# Tuning a nanobody against a DUF2188 protein

The nanobody covers a patch of strands and loops on the DUF2188 domain-containing protein of a Thermoleophilaceae bacterium, where hydrophobic side chains lie among aspartates and basic residues.

Target: MKAQTTLIYFGGSDTDPVWVNGTPEDIGASIQEASRARELLNASSPRGLDVRINPERVTFIRAGKDVEVPE

Starting nanobody: QVQLQESGGGLVQAGGSLRLSCAASGSLFRKHEMGWYRQAPGKQRELVAAIASVGIPMYANSVKGRFTISRDNAANTVYLQMNSLKPEDTAVYYCNVFRRDESGRTTEYWGQGTQVTVSS

Folding the sequences together gives this model.
């Protein structure tokens, strides 16, 4: 089973984006809500780890590659 | 090509602390995610912590609150501070570099591993 992912960019020419589970639509909405609430965004990585993201540092997002979801 | 060298493992009593270091050679370190895996005897290797190129740390639930990952991009080094160690943390710990290129191809580089042993 495949699931959508999102790449979150923070700028900087020396860095890659942060890769998270979720569609760009859902992640974009979550970033906006966290920013309005002045909170960090809680997300998970496709590699199974938890990540907290400062929405004020995000420059843009785009679709990542779909990943296989364990049953 | 990237070469990774772990250090800092050893024997420690339960409740104790250790700090692992992983020095990377090559030009790819600062742009890539770095991680720590561990493998106990008879078990599959598991990812316990990673840190994004921008410095955002990530943790498995089994180590949150006890382990801290950090990176020093100027020194091409990633660290794993392990506090409140338990016998269950006994394993060989491997440093890892994870790279995803623009086409979606992934590659990983691995160190040799460092033994951590936590006695009761």
């Amino acid at each position: 089973m495949k699931a959508q992912t999102t790449l979150i960019y923070f700028g900087g020419s020396d860095t890659d984006p942060v890769w998270v589970n979720g569609t760009p639509e859902d992640i974009g909405a979550s970033i906006q809500e966290a920013s309005r609430a002045r909170e960090l965004l809680n997300a998970s990585s496709p590699r199974g780890l938890d990540v907290r993201i400062n929405p004020e540092r995000v420059t843009f997002i785009r679709a990542g590659k779909d990943v296989e979801v364990p049953e | 090509q990237v070469q990774l060298q772990e250090s800092g493992g050893g024997l420690v009593q339960a409740g104790g602390s250790l700090r692992l270091s992983c020095a990377a050679s090559g030009s790819l370190f600062r742009k890539h995610e770095m991680g720590w895996y561990r493998q106990a005897p008879g078990k599959q290797r598991e990812l316990v912590a990673a840190i994004a190129s921008v410095g955002i740390p990530m943790y498995a639930n089994s180590v949150k609150g006890r382990f801290t990952i950090s990176r020093d991009n100027a020194a091409n080094t990633v660290y794993l501070q392990m506090n409140s160690l338990k016998p269950e943390d006994t394993a060989v710990y491997y440093c890892n570099v994870f790279r995803r290129d623009e086409s979606g191809r992934t590659t990983e580089y691995w160190g040799q591993g460092t033994q951590v042993t936590v006695s009761s």

Numbering is sequential along each chain, with no antibody scheme. Target residues are always marked as such, and all others belong to the nanobody. Each design modifies the parent, meaning the best sequence so far. All structures and binding effects here are computed, not measured.

## 1. S53->T + F98->W

Here S53->T + F98->W lowers predicted binding. In the parent, S53 in CDR2 hydrogen-bonds to the backbone of target D16, and F98 in CDR3 rests against target R47. The variant has no reliable pose, so crowding by either larger side chain is only a guess.

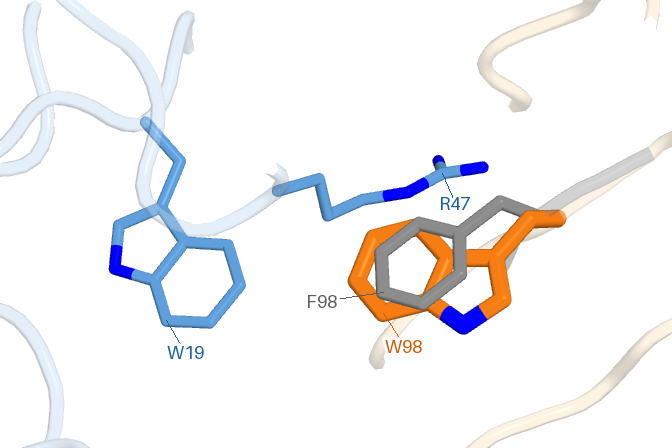
F98->W overlaid on the parent's pose, with the old side chain gray, the new one orange, and target W19 and R47 blue. The close-ups each come from a single predicted structure, whose polar contacts are dashed; the description keeps to bonds found in a majority of the models.

## 2. Y59->L + N96->K + F98->V

Owing to Y59->L + N96->K + F98->V, the modelled complex weakens. The parent's Y59 pairs backbone to backbone with target D50, while N96 hydrogen-bonds to target R47 and F98 leans on it. No convincing pose emerges, but lysine could repel that arginine, and valine offers it less surface.

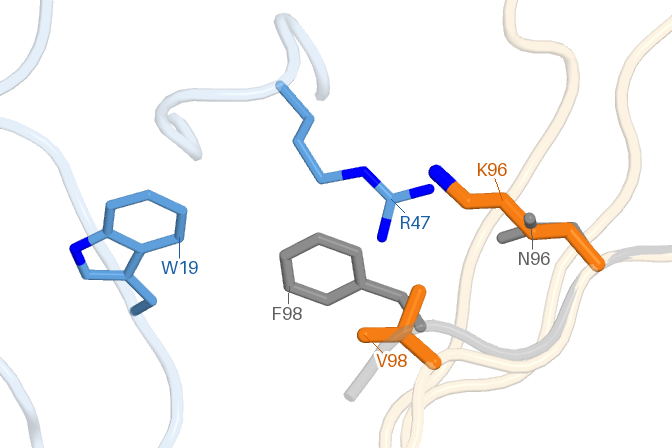
N96->K + F98->V overlaid on the parent's pose, with target W19 and R47.

## 3. K31->E + Y59->F

Try K31->E + Y59->F, and binding drops, per the model. K31 in CDR1 originally lies against target D14, so glutamate may be unwelcome beside this acidic loop. The variant's placement is too uncertain to check.

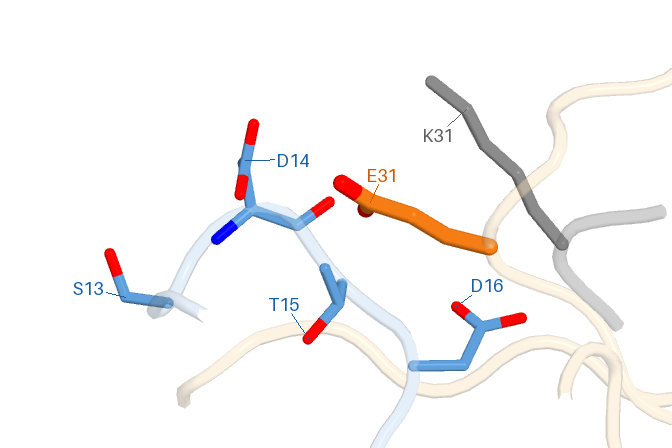
K31->E with target S13, D14, T15 and D16.

## 4. E33->L + M58->H + F98->D

When E33->L + M58->H + F98->D enters the parent, predicted binding is weakened. Leucine cannot keep E33's salt bridge to target R47, aspartate lacks F98's ring, and histidine is more polar than the methionine covering target L49 and V51. Without a dependable pose, any of these could be responsible.

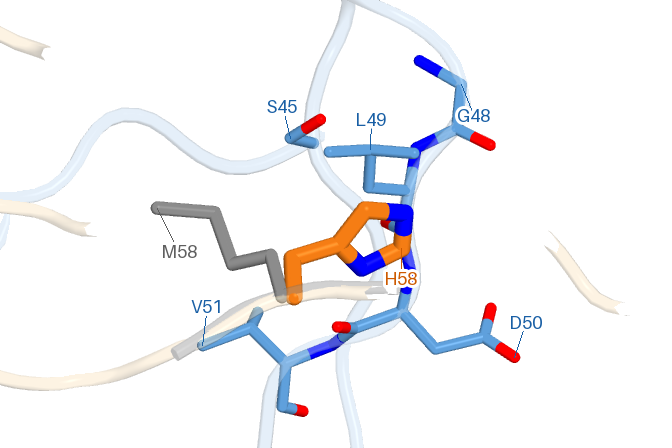
M58->H overlaid on the parent's pose, with target L49, D50 and V51.

## 5. I56->V + P57->L + G104->S

The set I56->V + P57->L + G104->S is predicted to underperform the parent. There, I56 sits against target F10, P57 grazes target D50 and V51, and G104 brushes target K65. The new contacts are unresolved, though a shorter side chain or a lost proline might loosen CDR2.

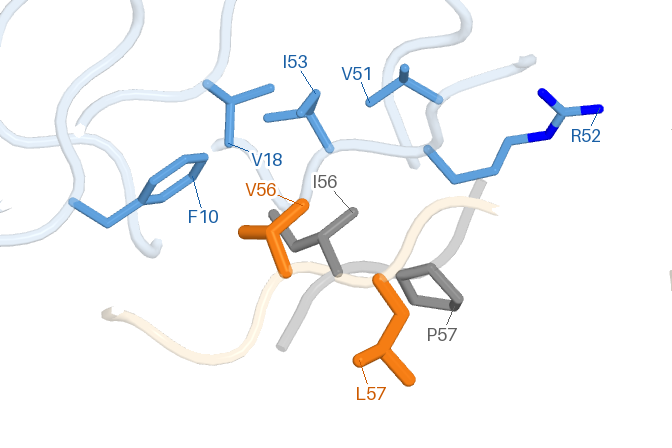
I56->V + P57->L with target F10, V18 and V51.

## 6. R100->G + E102->P

Here R100->G + E102->P raises predicted binding greatly. E102 had no stable contact, but proline takes over R100's place against target W19 and K65. The G100 backbone now hydrogen-bonds to target D16 and R47, the R99 backbone also bonds to target R47, and D101 reaches target L7.

Glycine's flexibility plausibly lets CDR3 settle while proline's ring suits the tryptophan, although neither mutation is tested alone. Meanwhile, K31 leaves target D14, and E33 ends up near the like charge of target D16. This design becomes the parent.

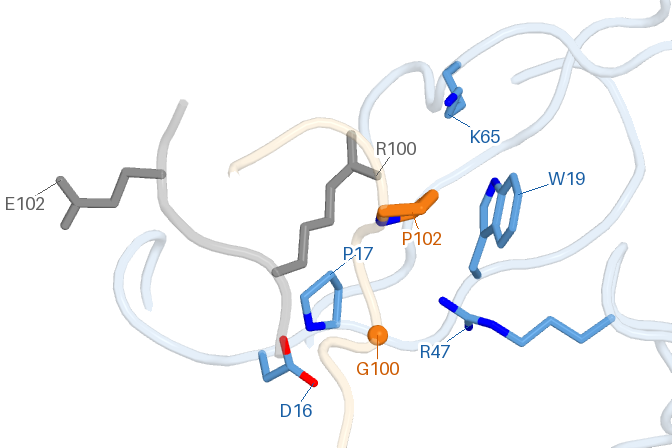
R100->G + E102->P, with the old binder overlaid on the new pose, beside target D16, W19, R47 and K65.

## 7. R99->K + G100->S

Owing to R99->K + G100->S, the modelled complex weakens sharply. The parent's R99 forms a salt bridge with target D16, alongside the backbone bonds at 99 and 100. No clear pose survives, suggesting that the loop needs arginine's geometry, glycine's freedom, or both.

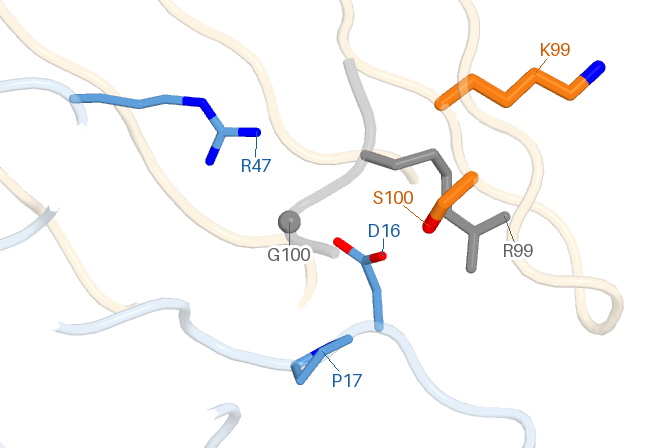
R99->K + G100->S overlaid on the parent's pose, with target D16, P17 and R47.

## 8. K31->R + E33->S

Try K31->R + E33->S, and binding rises, per the model. Position 31 only skims target D16 before and after. At 33, a carboxylate close to that aspartate gives way to a serine that hydrogen-bonds with it. Trading repulsion for hydrogen bonding is the likelier cause of the gain, which comes even though R99 loses its salt bridge. Both mutations carry forward.

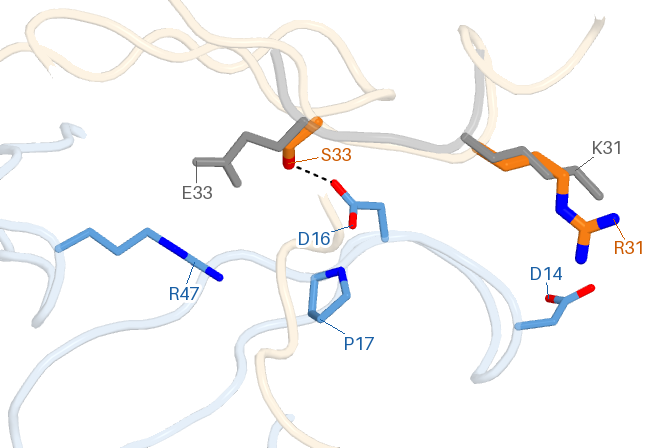
K31->R + E33->S with target D14, D16 and R47.

## 9. Y59->F + R99->E

When Y59->F + R99->E enters the parent, predicted binding is greatly weakened. F59 keeps the backbone bond to target D50, but E99 has no lasting contact, and the backbones of both 99 and 100 let go of target R47. Repulsion from target D16 may be displacing the loop.

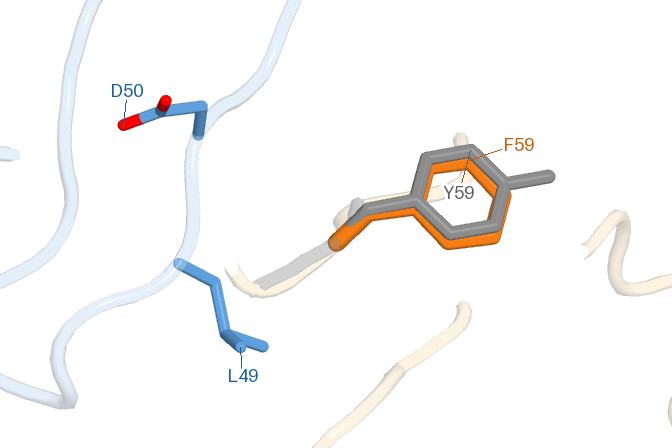
Y59->F with target L49 and D50.

## 10. F98->I + R99->E

The pair F98->I + R99->E is predicted to underperform the parent by far. It removes the ring lying against target R47 and again reverses the charge near target D16. No trustworthy pose results, but suspicion falls on the glutamate shared with design 9.

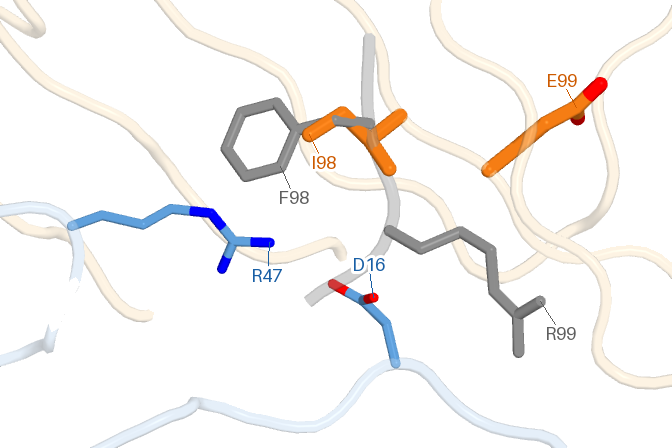
F98->I + R99->E overlaid on the parent's pose, with target D16 and R47.

## 11. M34->I + Y59->F + G104->R

Here M34->I + Y59->F + G104->R raises predicted binding. Positions 34 and 104 make no persistent contact before or after, and F59 retains the backbone bond to target D50, so these contacts do not explain the gain. All three mutations join the parent.

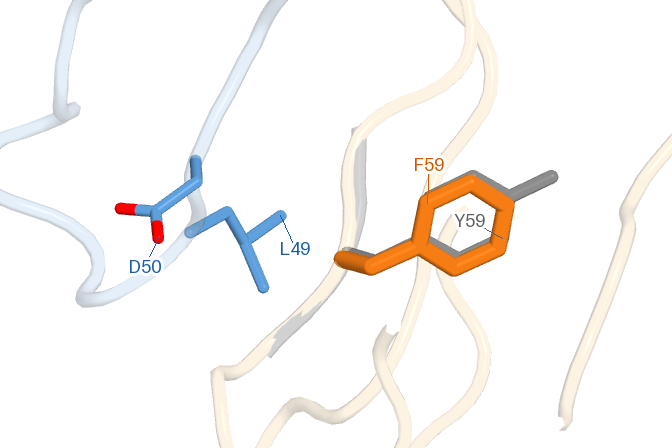
Y59->F beside target L49 and D50.

## 12. R99->L + R104->I

Owing to R99->L + R104->I, the modelled complex weakens. In this parent, R99 again forms a salt bridge with target D16. Leucine loses that bridge while keeping its backbone bond to target R47, and G100's bond to the same arginine disappears. Position 104 still has no stable contact, making 99 the likelier cause.

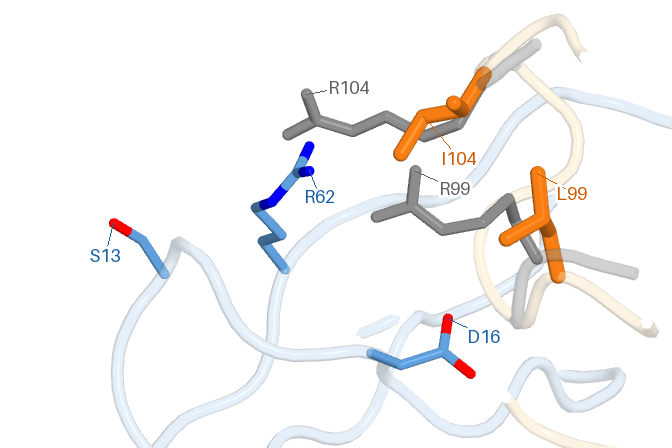
R99->L + R104->I with target S13, D16 and R62.

## 13. F59->M + F98->E

Try F59->M + F98->E, and binding drops, per the model. M59 preserves the backbone bond to target D50. E98 still lies against target R47 and even adds a salt bridge, but G100 loses its bond to that arginine. The new charge pair apparently does not repay what is given up.

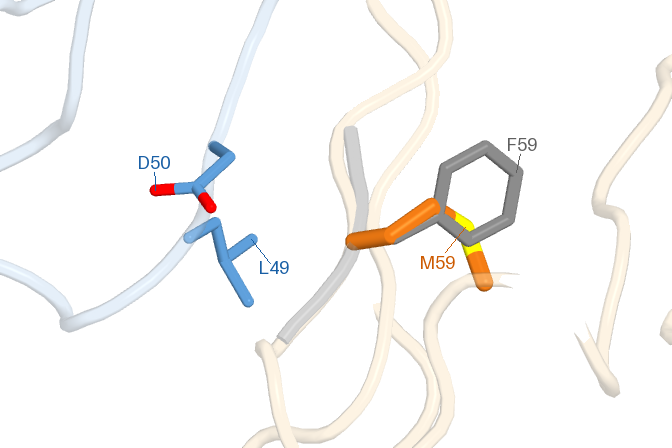
F59->M with target L49 and D50.

## 14. G100->I + D101->W

When G100->I + D101->W enters the parent, predicted binding is severely weakened. Beside G100's backbone bonds, the parent's D101 touches target L7 and P17 and forms a salt bridge with target R62. The variant cannot be placed reliably, perhaps because it adds bulk to a snug loop and removes that charge.

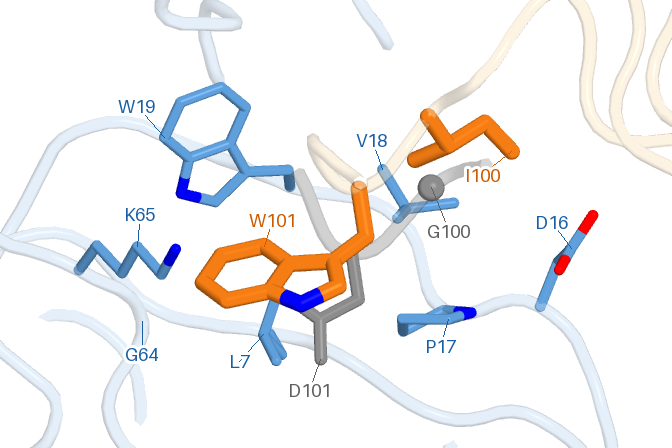
G100->I + D101->W with target L7, D16, P17 and W19.

## 15. V54->F + P57->L

The pair V54->F + P57->L is predicted to fall far below the parent. V54 normally nestles against target F10, while P57 just reaches target D50 and V51. With no credible pose, an oversized ring and a less rigid CDR2 are both possible explanations.

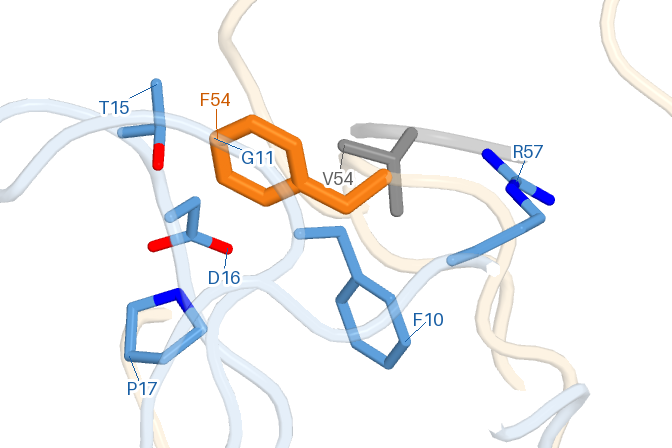
V54->F overlaid on the parent's pose, with target F10, T15 and D16.

## 16. S33->H + V54->L

Here S33->H + V54->L lowers predicted binding steeply. Larger residues replace both the serine bonded to target D16 and the valine touching target F10. The pose is uncertain, but either site may lack room.

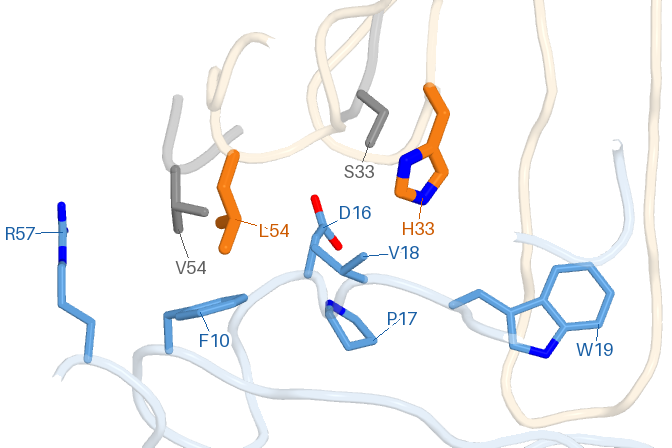
S33->H + V54->L with target F10, D16 and P17.

## 17. S33->P + G100->Q + P102->L

Owing to S33->P + G100->Q + P102->L, the modelled complex weakens greatly. Proline lacks serine's ability to donate hydrogen bonds to target D16, glutamine restricts the backbone at 100, and leucine replaces the ring against target W19 and K65. No firm pose is available to separate these effects.

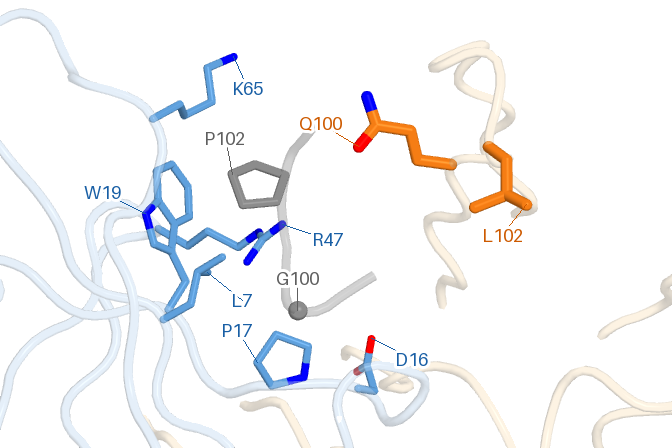
G100->Q + P102->L overlaid on the parent's pose, with target D16, W19, R47 and K65.

## What this target wants

Design 11 is the best overall, with predicted binding far above the start. It carries K31->R + E33->S + M34->I + Y59->F + R100->G + E102->P + G104->R.

Final nanobody: QVQLQESGGGLVQAGGSLRLSCAASGSLFRRHSIGWYRQAPGKQRELVAAIASVGIPMFANSVKGRFTISRDNAANTVYLQMNSLKPEDTAVYYCNVFRGDPSRRTTEYWGQGTQVTVSS

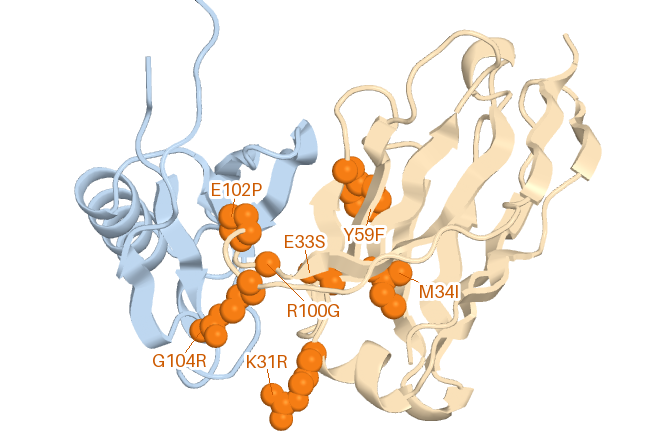
The whole final complex, with the target pale blue, the binder pale orange, and side chains that differ from the start as orange spheres.

The predictions favor a CDR3 whose backbone can hydrogen-bond to target D16 and R47, with glycine at 100. Around it, they favor phenylalanine at 98 against target R47, arginine at 99 for target D16, aspartate at 101 for target R62, and proline at 102 against target W19 and K65. In CDR1, a small hydrogen-bond donor at 33 suits target D16.

The favored interface also keeps its hydrophobic contacts, with V54 and I56 on target F10, M58 on target L49 and V51, and framework L47 on target R47 and L49. Target D50 pairs with framework K64 and with the backbone at 59, a bond that persists with tyrosine, phenylalanine or methionine.

Because every design combines mutations, preferences at single positions remain inferences. With that caveat, the predictions argue against acid at 99, any side chain at 100, bulk at 33 or 54, and replacing P57 or F98.